Interviewer: The target is a PF12512 family protein from Burkholderiaceae, possibly a single domain of it: MPDISIEQLEAAINIWRNRKPSPEGSDQAPALCAEARALADVYGTMIFKRLVTVDTATFNEVQTAAYAAATPERYA

The starting nanobody, numbered sequentially along its chain, is: QVQLQESGGGLVQPGGSLRLSCAASGRLSLSDSASWFRQAPGKEREFVAVAVWLADKTFYADSVQGRFTVSRDDAKNTVYLQMNSLKPEDTAVYYCAILRLLSSGRFYDYWGQGTQVTVSS

Backbone model:
Amino acid sequence: MPDISIEQLEAAINIWRNRKPSPEGSDQAPALCAEARALADVYGTMIFKRLVTVDTATFNEVQTAAYAAATPERYA
Amino acid sequence: QVQLQESGGGLVQPGGSLRLSCAASGRLSLSDSASWFRQAPGKEREFVAVAVWLADKTFYADSVQGRFTVSRDDAKNTVYLQMNSLKPEDTAVYYCAILRLLSSGRFYDYWGQGTQVTVSS
Repeated sequence: MPDISIEQLEAAINIWRNRKPSPEGSDQAPALCAEARALADVYGTMIFKRLVTVDTATFNEVQTAAYAAATPERYA
Repeated sequence: QVQLQESGGGLVQPGGSLRLSCAASGRLSLSDSASWFRQAPGKEREFVAVAVWLADKTFYADSVQGRFTVSRDDAKNTVYLQMNSLKPEDTAVYYCAILRLLSSGRFYDYWGQGTQVTVSS
């Protein structure tokens, strides 16, 4: 089961934030898109527990899909 | 590179409220996390809260859940801890800390000097 680093997870979150940014000119507080929020839930827990890696086998279906779509790590 | 200065501590009655401020002198990024710890006399420093800005999520110790709130003002580079429904057991020196994830994948903490909070009748 591959572990990923918190740095890789952060990069994936930022990819989604760039793809689906908060609306420009809004008075509303910025909101994460669904994909970024799903990954951010894992990230927040890792920060809280001081974890530097996480096993992707622990991801739910949304997190798995969001991470896979944000990473170029194929063919390895 | 980050220097932190807490303020806003003082004496307050049980059930009262207090807001602590933590002013940062260095550049903070979205990937930094802000945390609060406290230390009562004769006890070890304990976790109070951590705000994970990239996740827009804050975690609290069970003992303060529902009573304390972390917030920030990006323009002032300042983090706040709003403390409501204070109890005598909340009496402690409160420390602000910035948790930074280094490019090596390791965590690094920048600490403030602390501010005294006393909850007493």

Designer: All structures and effects here come from computational predictions assessed at the interface, not from measurements.

Interviewer: The first variant combines S31F in CDR1 with W53H and L54I in CDR2. S31 grazes target E10 and Y43, W53 has no consistent partner, and L54 rests against E10, I13 and Y43. Is this a weaker binder?

Designer: Stronger, in fact, by prediction, so it becomes the reference. F31 lies against target E10, I13, N14 and Y43, and its backbone hydrogen-bonds to Y43. H53 meets P30, and I54 meets L32 and Y43. Binder L30 and L99 also pick up target R17 and I47. The new ring plausibly covers helical surface that serine leaves bare, but this variant cannot divide the credit among its edits.

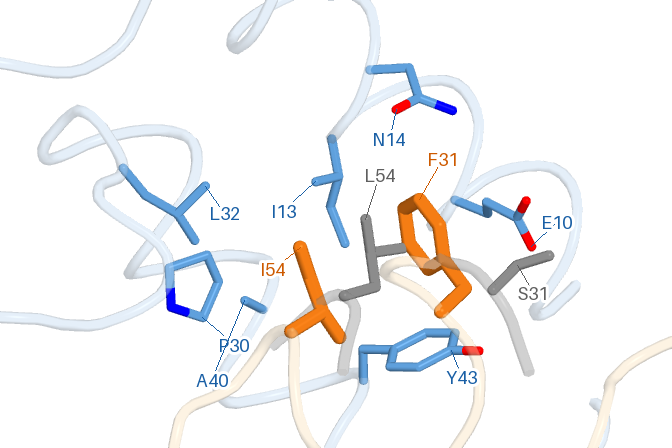
L54I and S31F near target E10, I13, N14, L32 and Y43, with old side chains gray, new ones orange and target residues blue. In every panel, a dashed line is a polar contact in that particular model; the text goes by what most predictions agree on, which may be fewer bonds.

Interviewer: Now F31T, V52I and F107L together. F31 holds that helical patch, V52 in CDR2 touches target Y43, G44 and I47, and F107 in CDR3 spans I6, I47, R50, L51 and V52. Enhancing, neutral or detrimental?

Designer: Strongly detrimental in the model. T31 hydrogen-bonds to target E10 but loses I13 and N14. I52 keeps only G44, and L107 only target R50 and V52. Reduced nonpolar coverage is the likely cost, though no single edit can be blamed.

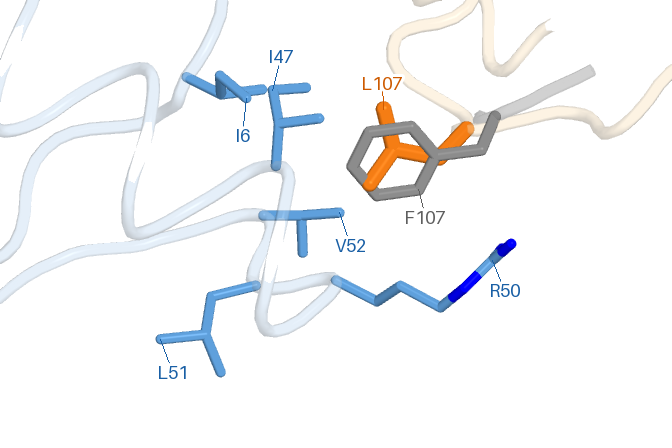
F107L beside target I6, I47, R50, L51 and V52.

Interviewer: Take F31S alone, restoring serine where the ring meets target E10, I13, N14 and Y43. Up, down or flat?

Designer: Predicted binding goes far down, and the model cannot place the nanobody reliably. This isolates F31 as important to the reference, probably because serine is too small to cover that patch.

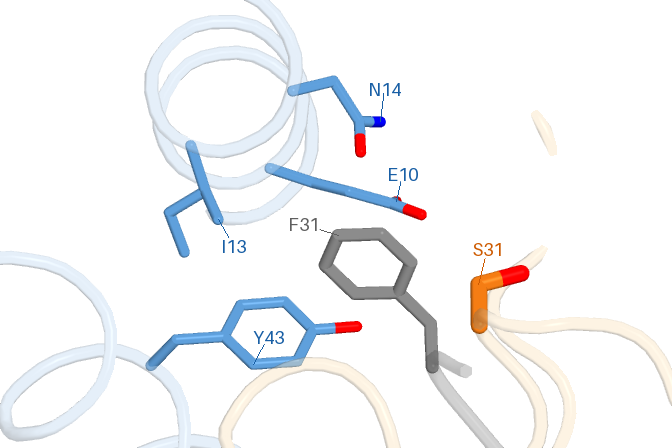
F31S with target E10, I13, N14 and Y43.

Interviewer: A55 in CDR2 touches target A40, and its backbone hydrogen-bonds to R37. What is the expected effect of A55F?

Designer: It is expected to diminish binding greatly. No trustworthy arrangement emerges, so I can only infer that a ring has too little room where the loop runs close to the target helix.

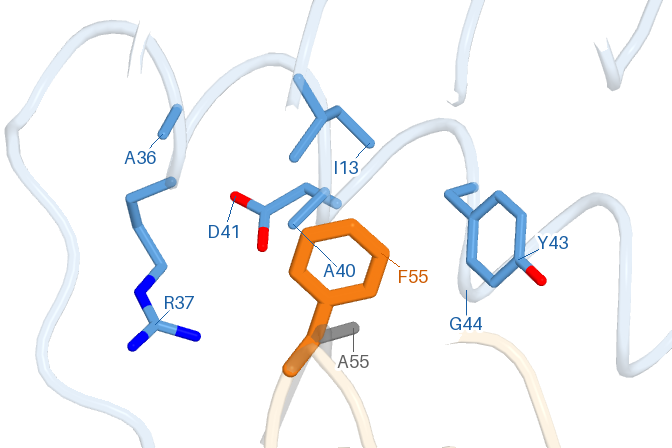
A55F laid onto the earlier pose, near target R37, A40 and D41.

Interviewer: L99 in CDR3 leans on target I47 and R50. Does L99I weaken the interaction?

Designer: It is predicted to be about equivalent, and the reference stays. I99 keeps R50 and loses I47, suggesting that this residue's contact with I47 contributes little.

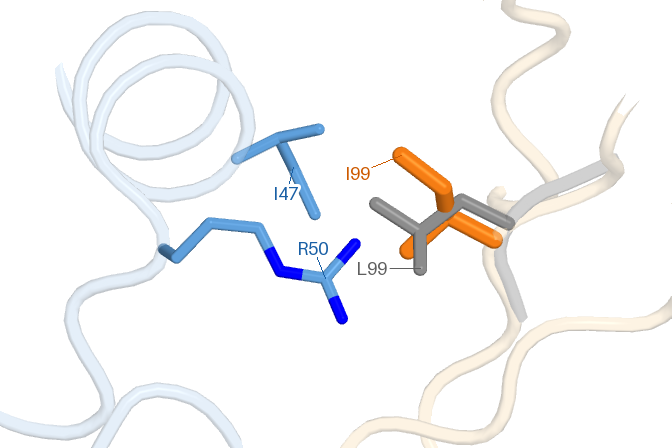
L99I next to target I47 and R50.

Interviewer: Consider H53W, D56I and F59N, all in CDR2. H53 touches target P30, D56 touches A29, and F59 covers G44 and F48. How would you classify the combination?

Designer: Detrimental, as computed. W53 reaches target A29 and P30, and I56 reaches A29 and R37, but N59 keeps only F48. Binder V50, V52 and K57 gain contact with F48 while framework F47 loses it, and L99 leaves its partners. Replacing a ring with a polar amide beside F48 may hurt, but the edits are confounded.

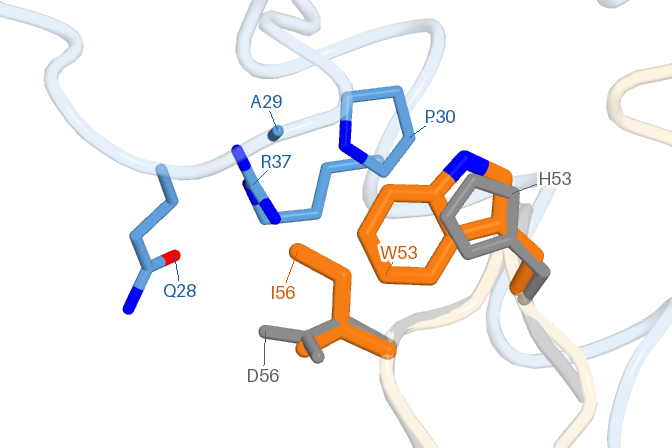
H53W and D56I near target Q28, A29, P30 and R37.

Interviewer: What about D56N alone, where the aspartate rests on target A29? Which way does binding move?

Designer: The prediction is flat. Asparagine has a similar shape and keeps the A29 contact, so the negative charge seems dispensable. We keep the reference's aspartate.

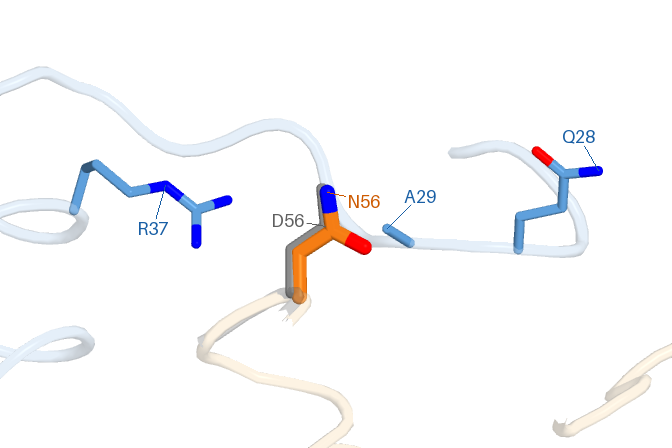
D56N with target Q28, A29 and R37.

Interviewer: L101 in CDR3 sits against target I6. Briefly, what should L101V do?

Designer: It is expected to enhance binding, and this becomes the reference. V101 still touches I6, while binder H53 loses target P30. A shorter nonpolar side chain might seat the loop more comfortably, but the contacts don't explain the gain.

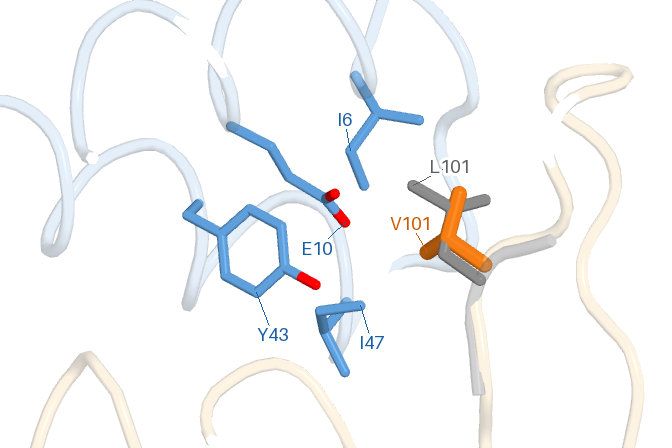
L101V among target I6, E10, Y43 and I47.

Interviewer: In this reference, H53 hydrogen-bonds to the backbone of target D27 and lies against Q28 and A29. Does H53W make a weaker binder?

Designer: Yes, a weaker one in the prediction. Tryptophan only brushes A29 and P30, the hydrogen bond disappears, and binder L99 loses target R50. Histidine's compact polar ring seems to suit this target loop better.

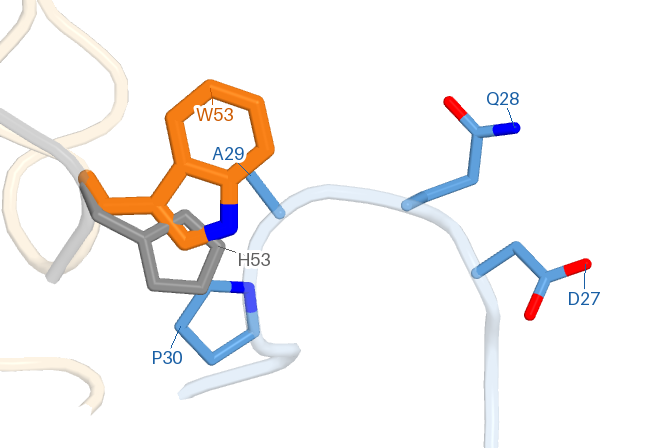
H53W beside target D27, Q28, A29 and P30.

Interviewer: F31Q puts a flexible amide in place of the ring on target E10, I13, N14 and Y43. Is that enhancing, neutral or detrimental?

Designer: Severely detrimental, the model says. Q31 retains only E10, and binder L30 loses target P30. Although the patch includes polar residues, it appears to need a broad, flat surface that glutamine cannot supply.

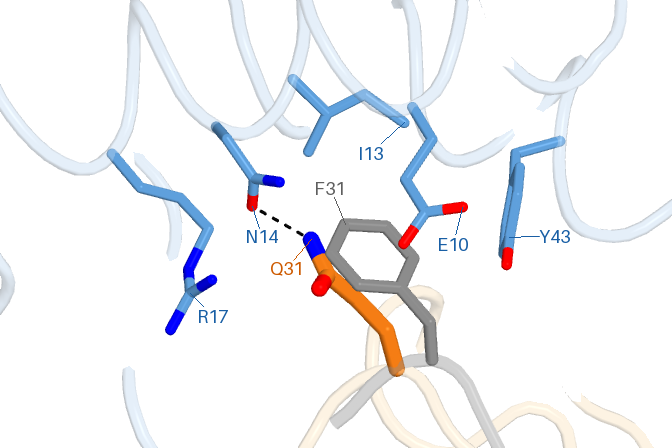
F31Q near target E10, I13, N14, R17 and Y43.

Interviewer: Binder V52 nestles against target Y43, G44 and I47. Up, down or flat for V52T?

Designer: Sharply down, by prediction. T52 keeps G44 and I47 but loses Y43, and the backbone hydrogen bond from binder G105 to target E7 goes too. Threonine is nearly valine's shape, so the likely penalty is burying a hydroxyl without a partner.

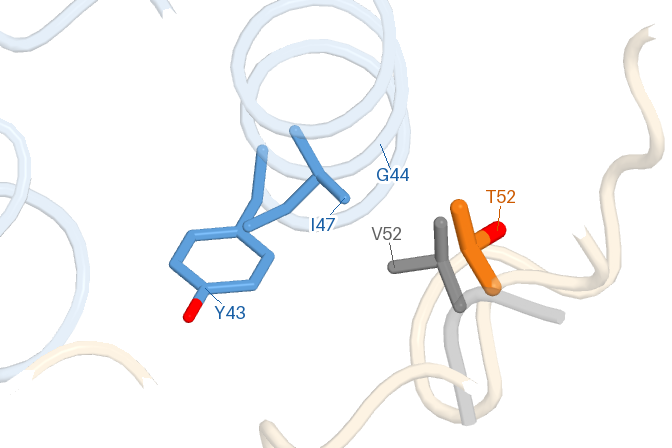
V52T against target Y43, G44 and I47.

Interviewer: S33 in CDR1 only just reaches target I47. What do you expect from S33M?

Designer: It is expected to strengthen binding, and we carry it forward as the reference. M33 contacts target I47 and F48. Binder V50 and V52 also gain F48, and I54 gains A40. That apparently outweighs losing F31's hydrogen bond and V52's contact with Y43, along with binder F47's contact with F48. Methionine's flexible, nonpolar chain probably fills space that serine leaves empty.

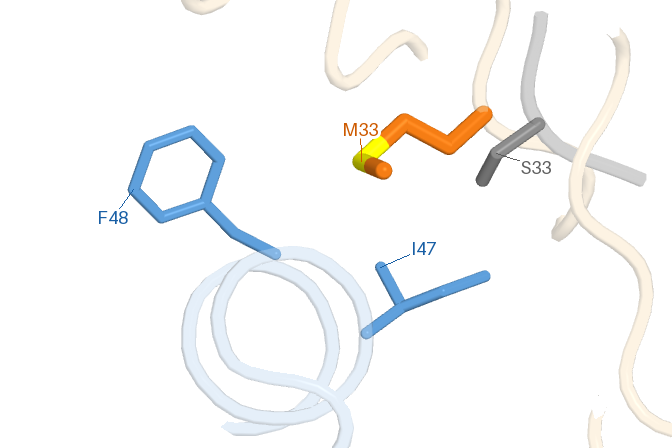
S33M with target I47 and F48.

Interviewer: S103 in CDR3 skims target E7. Is the binder weaker with S103G?

Designer: No, just equivalent in the model, so the reference stands. Glycine also skims E7, and neighboring binder S104 gains a backbone hydrogen bond to it. The side chain at 103 seems to add little.

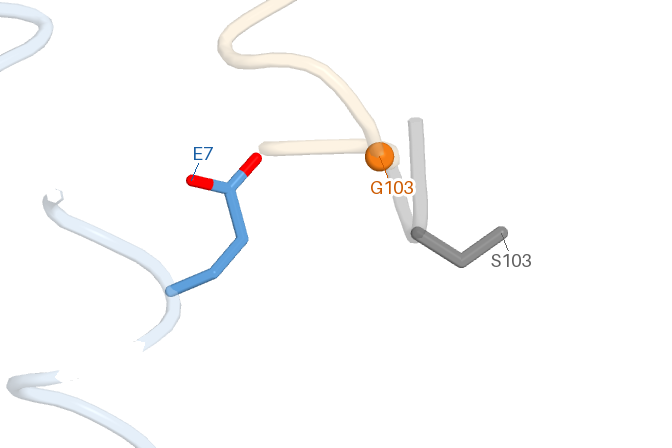
S103G near target E7.

Interviewer: Now F31T on its own, with F31 still covering target E10, I13, N14 and Y43. How do you classify it?

Designer: Heavily detrimental to predicted binding, with no dependable placement on the target. Like serine and glutamine, threonine presumably cannot replace the ring's nonpolar face.

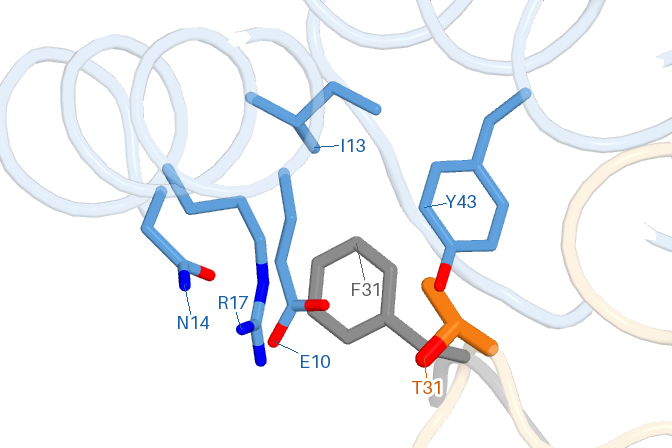
F31T laid onto the earlier pose, with target E10, I13, N14 and Y43.

Interviewer: Binder V52 now touches target G44 and F48. Does V52Y send binding up, down or neither?

Designer: Far down, as modelled. Y52 contacts Y43, G44 and I47 but not F48, and binder I54 loses target Y43. Glycine lets the binder approach the helix closely, so a large ring may crowd that fit. With the threonine result, this suggests the position needs to be both small and nonpolar.

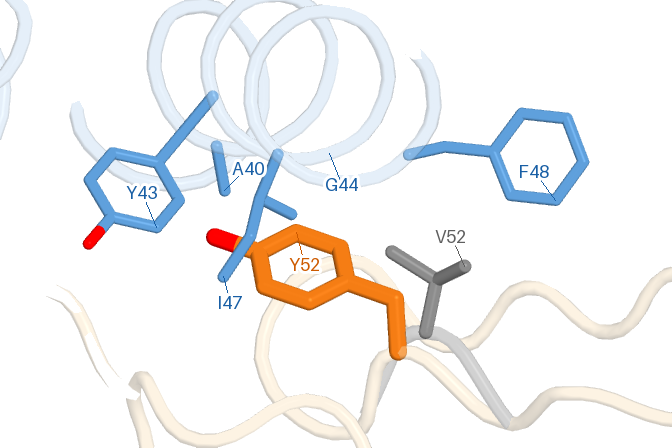
V52Y among target A40, Y43, G44, I47 and F48.

Interviewer: Take I54M, D56V and S103N together. I54 sits against target I13, A40 and Y43, while D56 grazes Q28 and A29, and S103 grazes E7. What is the expected effect?

Designer: Binding is expected to fall a long way, and the model finds no convincing complex. I54 is the most engaged of these residues, so losing its branched shape is a reasonable suspect, but that edit is not isolated.

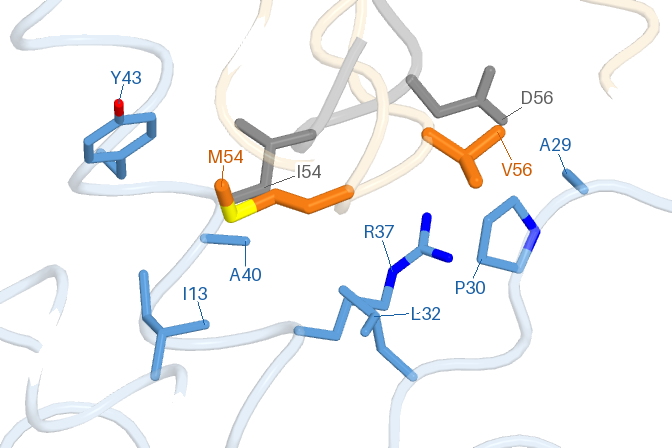
I54M and D56V near target I13, A29, R37, A40 and Y43.

Interviewer: Binder F107 spans target I6, I47, R50, L51 and V52. Does F107V weaken binding?

Designer: Yes, the predicted binding is much weaker. V107 makes no lasting contact, and the nanobody shifts. Binder M33 and V50 lose target F48, and new contacts with Y43, I47 and E7 fail to compensate. Valine is probably too short to bridge this patch and anchor CDR3.

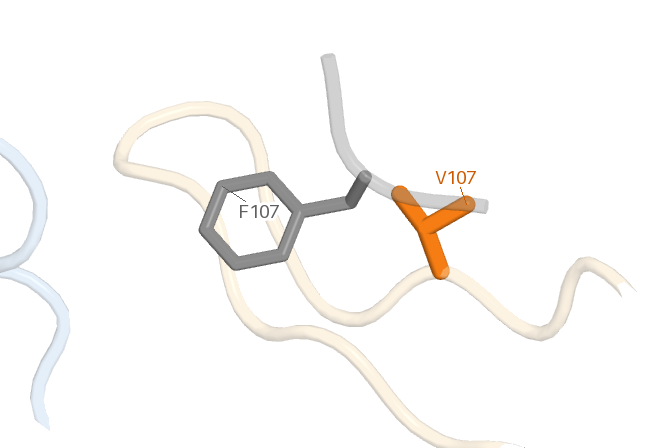
F107V with the old binder laid onto the new pose, where no target residue is near enough to be drawn.

Interviewer: F31Y adds a hydroxyl to the ring lying on target E10, I13, N14 and Y43. Enhancing, neutral or detrimental?

Designer: Neutral in the prediction, so F31 stays. Tyrosine keeps those contacts and adds hydrogen bonds to target N14 and the backbone of E10. They may merely replace bonds to water, with the ring doing the work in both residues.

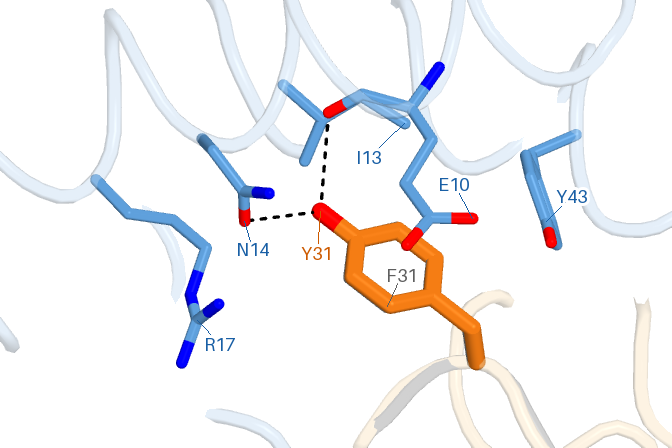
F31Y beside target E10, I13, N14, R17 and Y43.

Interviewer: Which design is best overall?

Designer: The reference carrying S31F, S33M, W53H, L54I and L101V. It is predicted to bind far better than the start, with a confidently modelled interface.

Its sequence is: QVQLQESGGGLVQPGGSLRLSCAASGRLSLFDMASWFRQAPGKEREFVAVAVHIADKTFYADSVQGRFTVSRDDAKNTVYLQMNSLKPEDTAVYYCAILRVLSSGRFYDYWGQGTQVTVSS

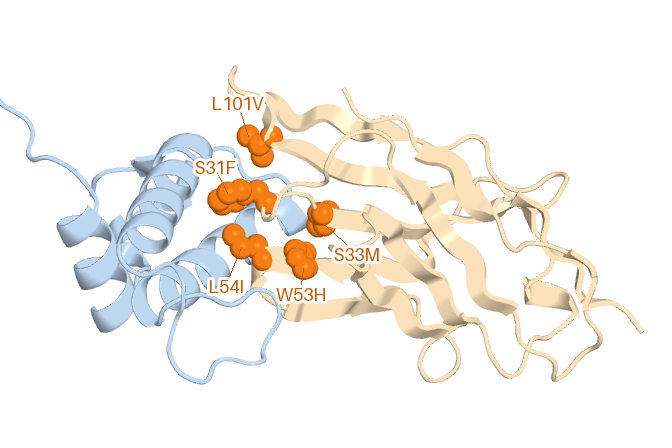
The whole final complex, with the target pale blue, the binder pale orange and side chains that differ from the start as orange spheres.

Interviewer: What does this target want from a binder?

Designer: The predictions favor closely fitted nonpolar side chains across its helices. That means an aromatic ring at binder 31, phenylalanine or tyrosine, over target E10, I13, N14 and Y43. It also means phenylalanine at 107, bridging target I6, I47, R50, L51 and V52. Between them, the models favor methionine at 33 against target I47 and F48, and valine at 52 beside G44. They prefer valine to leucine at 101, and histidine to tryptophan at 53.

Binder I54, V50 and F59 add nonpolar contacts, and D109 forms a salt bridge with target R50, though none is tested alone. Positions 56, 99 and 103 tolerate the modest single edits tried, without gain.

The predictions argue against small or polar replacements for the ring at 31, shrinking 107, a hydroxyl or large ring at 52, and bulk at 55. Extra hydrogen bonds alone bring no evident benefit in these models, whereas well-fitted nonpolar coverage appears to carry the interface.